Side-chain substitutions in a minibinder against a cyclic nucleotide-binding domain

A binder for this site must cover a chemically mixed surface, where long, positively charged side chains lie among small nonpolar groups and exposed backbone. Any polar group it buries gives up water and needs a new partner. The target is a cyclic nucleotide-binding domain-containing protein from Thermodesulfobacteriota, and the binder is a 93-residue minibinder. Every structure and binding effect described here is a computational prediction, not a measurement.

Target sequence: MTPETLTESEEETRSFLISLPIFDSFNVTELSILAQHMSYVHLQRGEHLFVEGDQGTFMGFVVNGVLEVQKRGDLGENIVLARLTRGSSIGEMALIDKSPRSATVIAKQATTMVTLTDKGFDLLAEKMPTLGIKIIKKIARLLSLNMRRTTSKLADLMQSSH

Starting binder sequence: MKVRFYQNDKYIDADFDELEKNGEFELKSENGNEVDLFLHLDQENIIWIIVALYLDGKDFVIEIPFSYSEEEKIEKIKEEVKKLGLSSFEVIE

The predicted pose of the binder on its target:
């Protein structure tokens, strides 16, 4: 075991991050440091990643499995907003603002994730500001992609309601 | 097309025609097996068909580019079934 930089888990995290196109501009050292600030989370079928209304304290990426994003409707029913699988991000807003979670996220299948807490990111960015800026730009890109998708869905719904 | 996935003596049918029509397909059998088909747009704007199976007590996920022809989809399923250790599959329509 090389004692200096990465555990076995952190090496797996780095390998996963390399596979994501959003990180194509990151070198091995940058990804190693990011991986050292991330943690695995394992969810069994039916377990919640977080519940609507919880304080948002982390974001994550799905390594394997399926998550389902749900929101409580006016009649108490669960409305499925999205399904997320390998490579999907969730919870980016926790690194940006302090708003409560806007939806519940549940493991539809057994799911493995890597997560980055807001505090973990703050420590990384304090120590390495240039890397912190690169990460924030990528988070902004993820939010931009999500916004365009949501805008398109809204436009479709507004057309069918007329 | 419809595809039957096998694990040991259990099976469940996935309806890719219903996926194309409705954007998803889900079937839960009385013996607890499940299949869910949905579309996933990745970071490179490639659309994937996700086949999420719960079959004979195990979870399996197969990812197929939406743009593949039917023949290419079948070949991809063949590769993934072997890789994941599913018993077999067949196209039934």
């Amino acid at each position: 075991m090389t004692p200096e930089t990465l555990t076995e888990s952190e090496e797996e995290t780095r390998s996963f991050l390399i596979s994501l196109p959003i990180f194509d501009s990151f070198n091995v050292t940058e990804l190693s440091i990011l991986a050292q600030h991330m943690s695995y989370v394992h969810l069994q079928r039916g377990e919640h990643l977080f519940v609507e209304g919880d304080q948002g304290t982390f974001m994550g990426f799905v390594v394997n499995g399926v998550l389902e994003v749900q929101k409580r409707g006016d009649l108490g029913e669960n409305i499925v907003l999205a399904r997320l699988t390998r490579g999907s991000s969730i919870g980016e807003m926790a690194l940006i603002d302090k708003s409560p979670r806007s939806a519940t996220v549940i493991a539809k299948q057994a799911t493995t994730m890597v997560t980055l807490t807001d505090k973990g990111f703050d420590l990384l960015a304090e120590k390495m500001p240039t890397l912190g800026i690169k990460i924030i730009k990528k988070i902004a890109r993820l939010l931009s992609l999500n916004m365009r998708r949501t805008t398109s869905k809204l436009a479709d719904l507004m057309q069918s309601s007329h | 097309m419809k595809v039957r996935f096998y694990q040991n003596d259990k099976y469940i049918d996935a309806d890719f025609d219903e996926l194309e029509k409705n954007g998803e397909f889900e079937l839960k059998s009385e013996n607890g097996n499940e299949v869910d088909l949905f579309l996933h747009l990745d970071q490179e704007n490639i659309i994937w068909i996700i086949v999420a199976l719960y079959l004979d007590g195990k979870d399996f996920v197969i990812e197929i580019p939406f743009s593949y022809s039917e023949e290419e989809k079948i070949e991809k399923i063949k590769e993934e079934v072997k890789k994941l250790g599913l018993s077999s599959f067949e196209v039934i329509e």

Substitutions always refer to the binder. Each mutant is made from, and compared with, the best design so far, called the parent.

The H40P mutant is predicted to bind more weakly than the parent. Binder H40, in strand 4, rests against target T85, whereas the mutant has no reliably modelled complex. Proline lacks a backbone NH and may distort the strand.

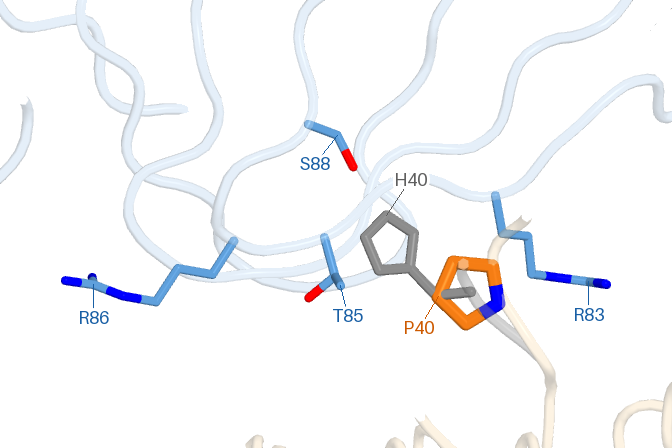
H40P near target R83, T85, R86 and S88, with the old side chain gray, the new one orange and target residues blue. Each close-up shows one of several predicted models, with close polar atoms joined by dashes; a bond that most other predictions lack is treated as absent in the text.

When V61L is introduced, predicted affinity rises. In strand 6, valine only grazes target V66, T85 and Q109, while leucine settles against G65 and V66, probably because its extra carbon reaches this small nonpolar patch. Binder Q43 also meets target P21, and a hydrogen bond to target Q109 from binder D59 gives way to one from the F60 backbone. This mutant becomes the parent.

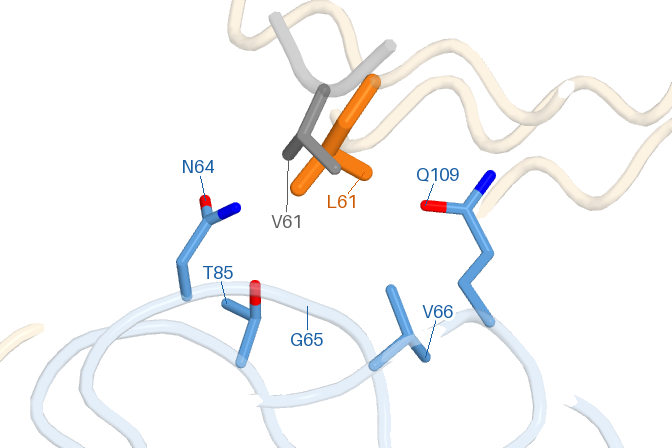
V61L near target N64, G65, V66, T85 and Q109.

H40N compares with the parent as a weaker predicted binder. Asparagine lies against target T85 just as histidine does, so the contacts do not explain the decline.

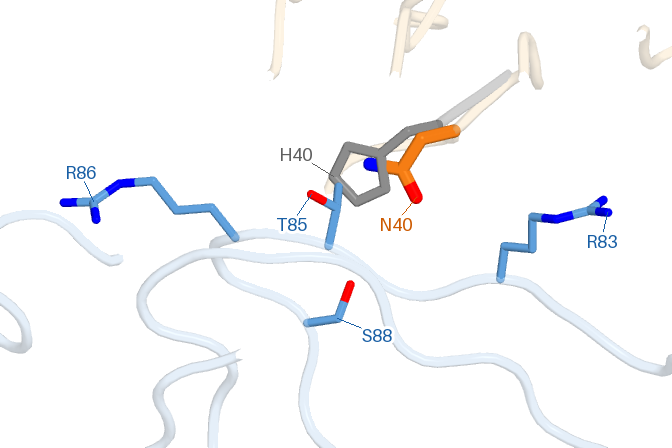
H40N near target R83, T85, R86 and S88.

For K28E, Q43L and I50K together, computed binding is far weaker, with no dependable pose. In the parent, binder K28 sits near the like-charged target K108, and I50 covers target T85. The binder's loop residue Q43 touches target P21 and I22 and hydrogen-bonds to the I22 and G87 backbones. Leucine cannot make those bonds, and lysine brings charge to a packed position, but neither can be singled out.

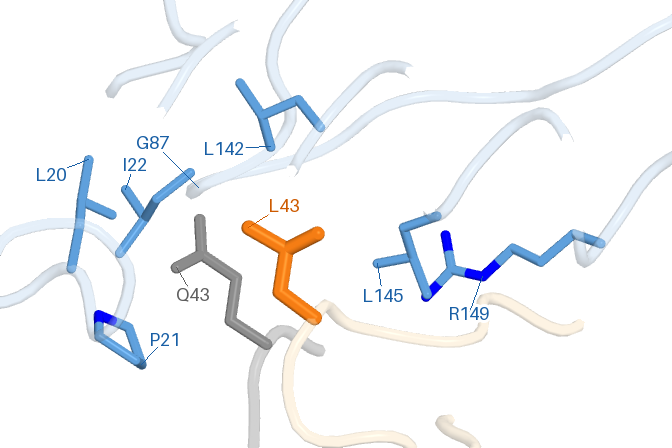
Q43L near target L20, P21, I22, G87, L142, L145 and R149.

With S67E, predicted affinity holds. Neither residue at this loop position keeps contact with the target, which likely explains the tolerance. The parent is retained.

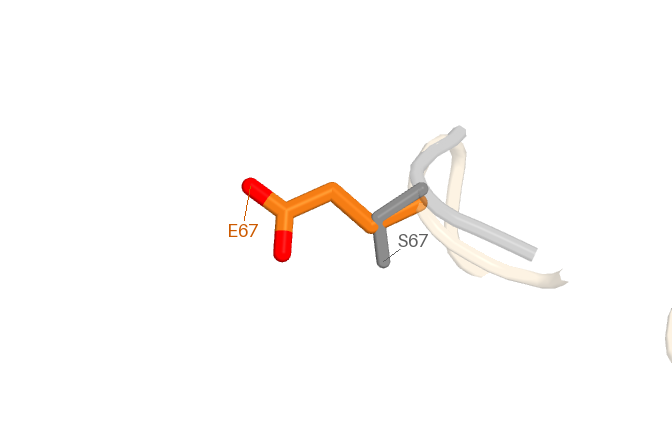
S67E, with no target residue close enough to draw.

Combining H40W, Q43M and D59E gives far weaker predicted binding. No trustworthy complex emerges. Tryptophan adds bulk beside target T85, and methionine forgoes the glutamine's hydrogen bonds. Glutamate lengthens a strand 6 acid that pairs with target R45, touches Q109 and bonds to the A110 backbone. Their separate effects are unresolved.

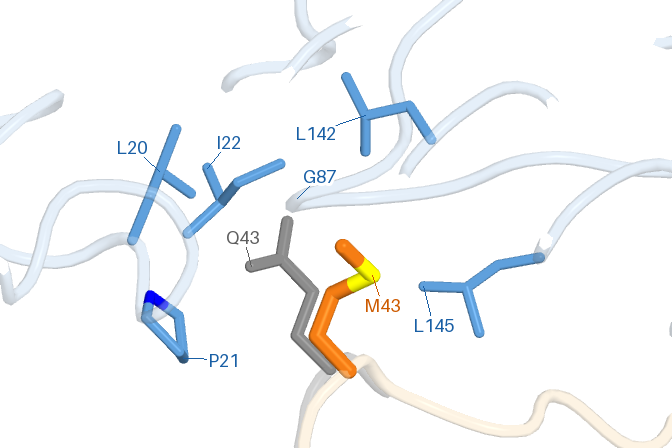
Q43M near target L20, P21, I22, G87, L142 and L145.

The mutant carrying E24I, E26R and K28M is modelled as binding more weakly. Binder E24 loses its salt bridge to target R83, and E26, in strand 3, loses its bridges to R83 and K108. None of the new residues engages the target, and binder Q43 releases the target G87 backbone. Losing acids opposite a basic patch plausibly outweighs relieving the repulsion between binder K28 and target K108.

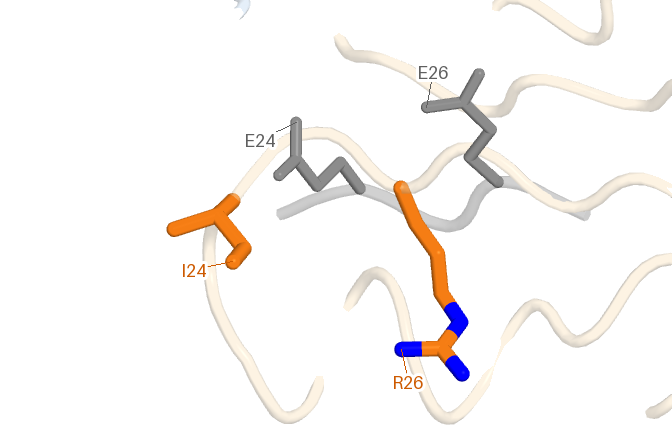
E26R and E24I, with the old binder laid onto the new pose and no target residue close enough to draw.

When E24D, D36S and F38M are introduced, predicted affinity falls. The shorter D24 no longer reaches target R83. In strand 4, S36 offers a hydrogen bond and packing to R83 in place of salt bridges to R83 and K108, while M38 preserves contact with target V66 and R83. Binder L27 and E34 gain contacts, but H40 leaves target T85 and Q43 leaves I22, so the cost may be spread across the interface.

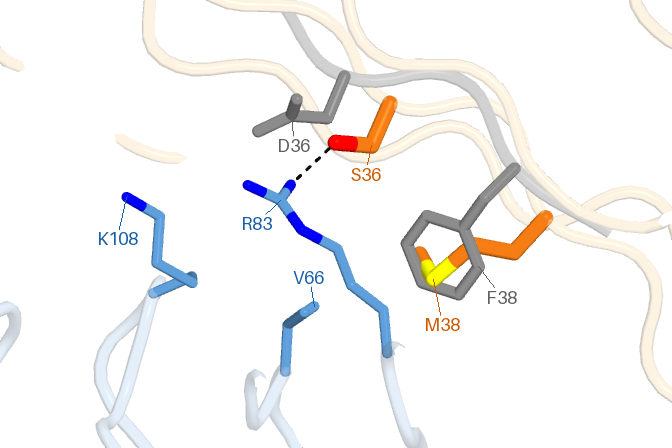
F38M and D36S near target V66, R83 and K108.

E26S, H40R and Y54V together rate far below the parent in predicted binding. The complex cannot be placed with confidence. The substitutions remove an acid facing target R83 and K108, add positive charge beside T85, and delete the strand 5 ring that lies against R45. Any of these could contribute.

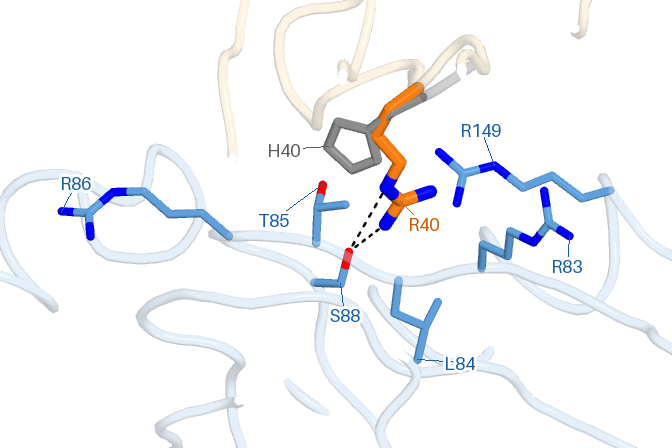
H40R near target R83, L84, T85, R86, S88 and R149.

For E24R, Q43L and L53W, computed binding is far weaker. Binder R24 turns attraction to target R83 into likely repulsion. L43 touches target I22 and L142 but lacks the glutamine's hydrogen bonds. W53 keeps the backbone hydrogen bond to target Q109, and the binder D42 backbone gains one to R149. The charge reversal is a reasonable suspect, though it is not tested alone.

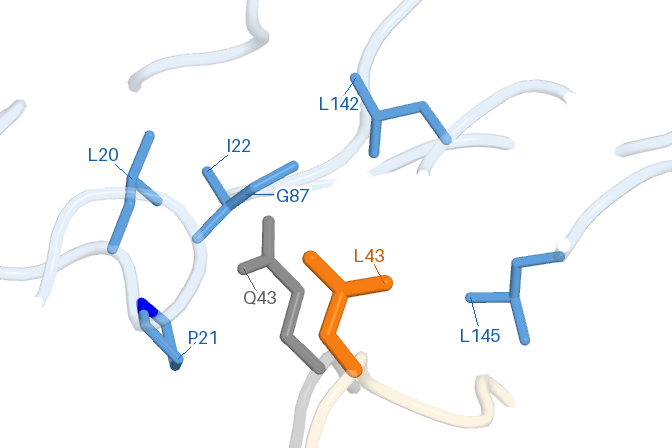
Q43L near target L20, P21, I22, G87, L142 and L145.

With E34D, D59A and L61D, predicted affinity drops sharply, and no reliable pose remains. Both binder acids that pair with target R45 are altered, E34 shortened and D59 removed. Aspartate also replaces the leucine on target G65 and V66, where burying a charge would probably be costly.

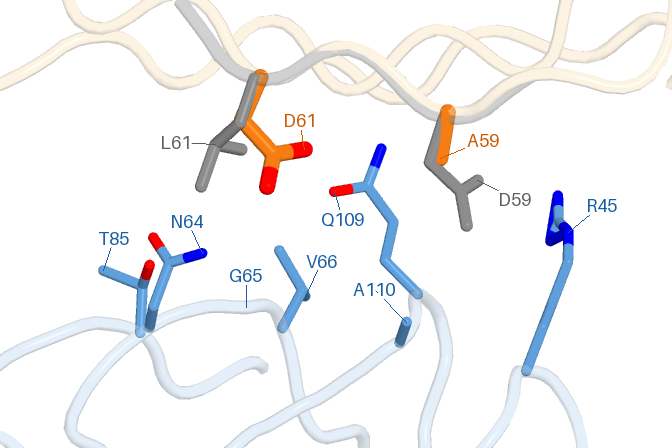
L61D and D59A, laid onto the parent's pose, near target R45, N64, G65, V66, T85, Q109 and A110.

D36V, L53V and F60I together are about equivalent to the parent in predicted binding. V36 gives up its predecessor's salt bridges but lies against target R83, while binder E34 picks up K108 and the L41 backbone bonds to R149, perhaps compensating. Positions 53 and 60 still bond to target Q109 through the backbone, which needs no particular side chain. The parent is retained.

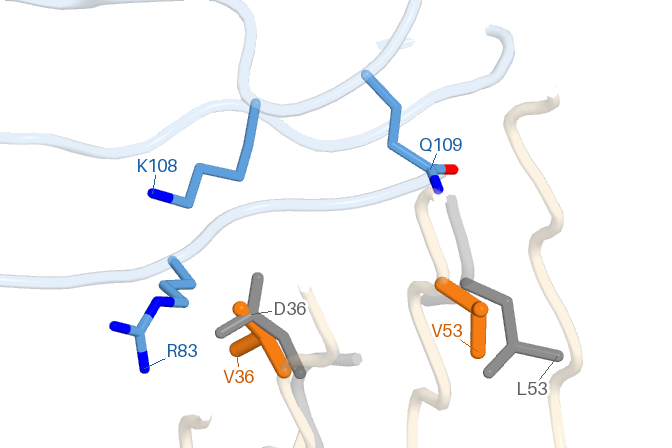
D36V and L53V near target R83, K108 and Q109.

The mutant with Q43D, I50E and A52E is predicted to bind far more weakly and has no credible pose. Acids now occupy binder positions that faced uncharged target residues: 43 by P21 and I22, 50 on T85, and 52 just reaching V66 and Q109. Negative charge seems unhelpful without a basic partner.

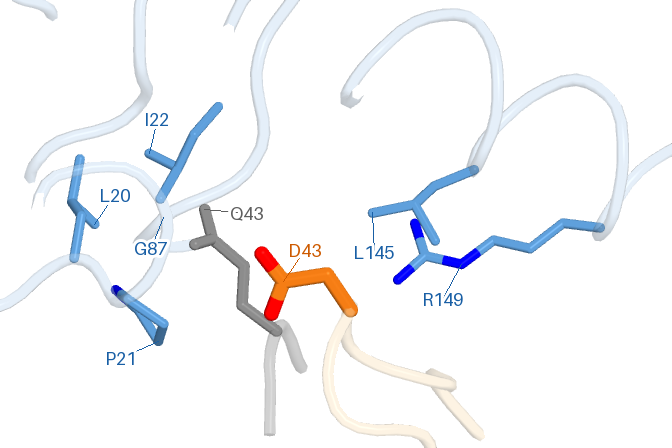
Q43D near target L20, P21, I22, G87, L145 and R149.

When E24V, K28E and I46N are introduced, predicted affinity falls steeply. The binder's placement becomes uncertain. Valine cannot form the salt bridge to target R83, but glutamate should suit nearby K108, and binder I46 has no lasting target contact. The contacts do not account for so large a loss.

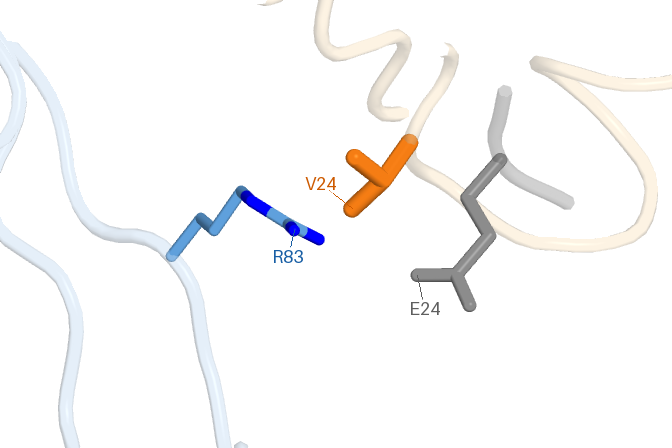
E24V, laid onto the parent's pose, near target R83.

A52I alone is a far weaker predicted binder than the parent. The strand 5 alanine only brushes target V66 and Q109, and isoleucine yields no dependable complex. The space probably cannot take a larger side chain, which also fits the mutant containing A52E.

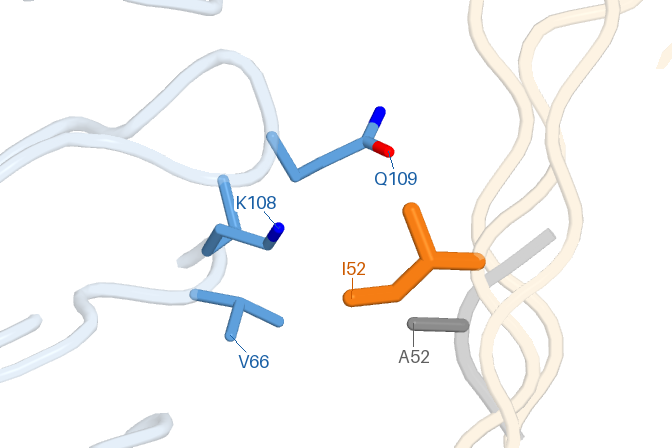
A52I near target V66, K108 and Q109.

For L61F, computed binding is weaker. The ring touches target V66 and T85 but gives up G65, although the binder L41 backbone gains a bond to target R149. Leucine appears to fit this patch better than either the smaller valine or the larger, stiffer phenylalanine.

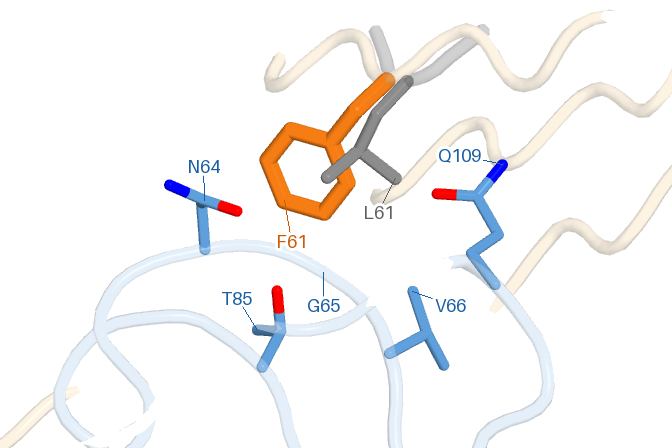
L61F near target N64, G65, V66, T85 and Q109.

With H40N, L41Y and Q43M, predicted affinity rises. N40 stays on target T85 and now hydrogen-bonds to the R86 backbone. Y41 skims target R149, and M43 trades the glutamine's hydrogen bonds for light contact with S19, L20, P21, R86 and G87. Binder F38 gains target T85, while D59 loses its bond to A110. H40N alone is unfavorable and Q43M also occurs in a much weaker mutant, so the gain may depend on the combination. This mutant becomes the parent.

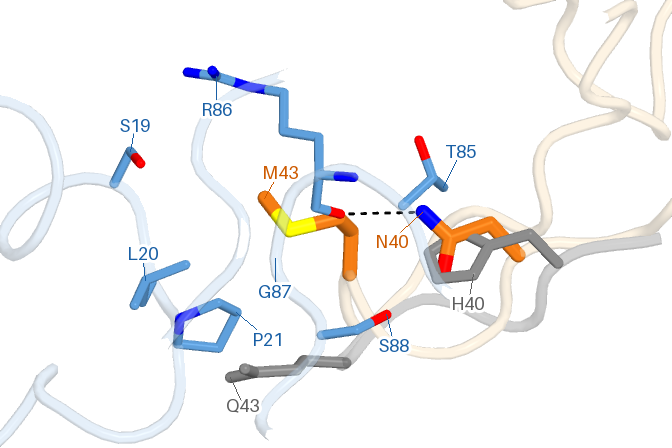
Q43M and H40N near target S19, L20, P21, T85, R86, G87 and S88.

K10E, L27K and D42E together give stronger predicted binding than the parent. Positions 10 and 27 make no sustained target contact before or after. In the binder loop, E42 keeps the salt bridge to target R149 and loses a hydrogen bond to S88, but lies along both G87 and S88. Binder M43 settles onto target R86 and G87, while D36 loses its bridge to K108. A closer loop fit may help, although no substitution is isolated. All three are kept.

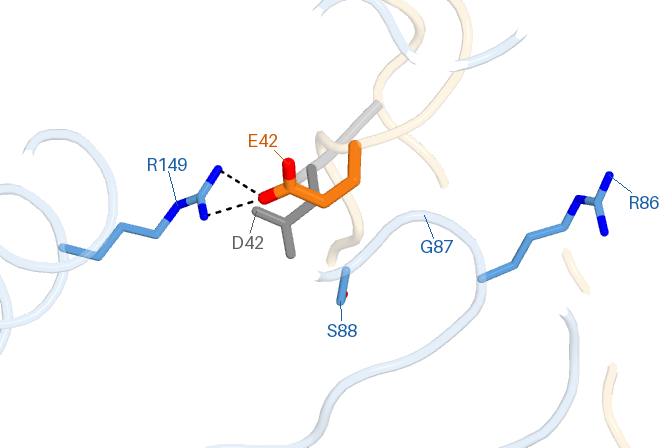
D42E near target R86, G87, S88 and R149.

The best design therefore carries K10E, L27K, H40N, L41Y, D42E, Q43M and V61L. Its interface is modelled with confidence, and it is predicted to bind far better than the starting binder.

Final binder sequence: MKVRFYQNDEYIDADFDELEKNGEFEKKSENGNEVDLFLNYEMENIIWIIVALYLDGKDFLIEIPFSYSEEEKIEKIKEEVKKLGLSSFEVIE

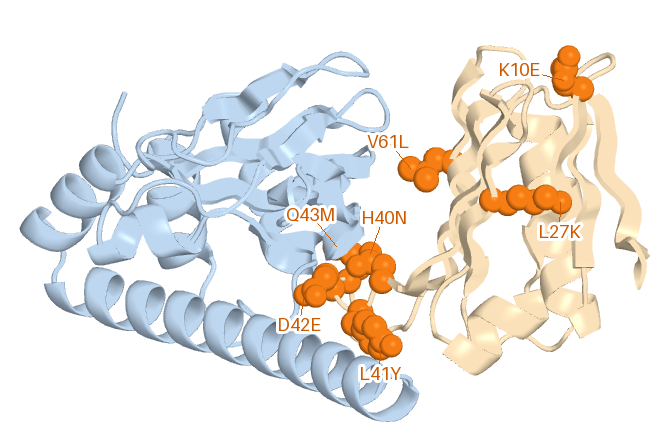
The final complex, with the target pale blue, the binder pale orange and side chains that differ from the start as orange spheres.

The predictions favor a nonpolar center with acids around it. Binder L61 covers target G65 and V66, F38 spans V66, R83 and T85, and I50 rests on T85, with a small alanine at 52. Binder E26 and D36 pair with target R83, E34 with K108, E42 with R149, and D59 with R45, which also supports binder Y54. The acid at 36 appears replaceable in some settings. Positions 53 and 60 hold target Q109 through the backbone and can tolerate other hydrophobic side chains. N40 and M43 suit the target's T85 to G87 stretch when accompanied by Y41. The predictions disfavor proline at 40, extra bulk at 52 and an aromatic ring at 61. Less certainly, since the evidence comes from combined substitutions, they disfavor charges at 50 or 61 and replacing the acids at 24 and 26 that face target R83.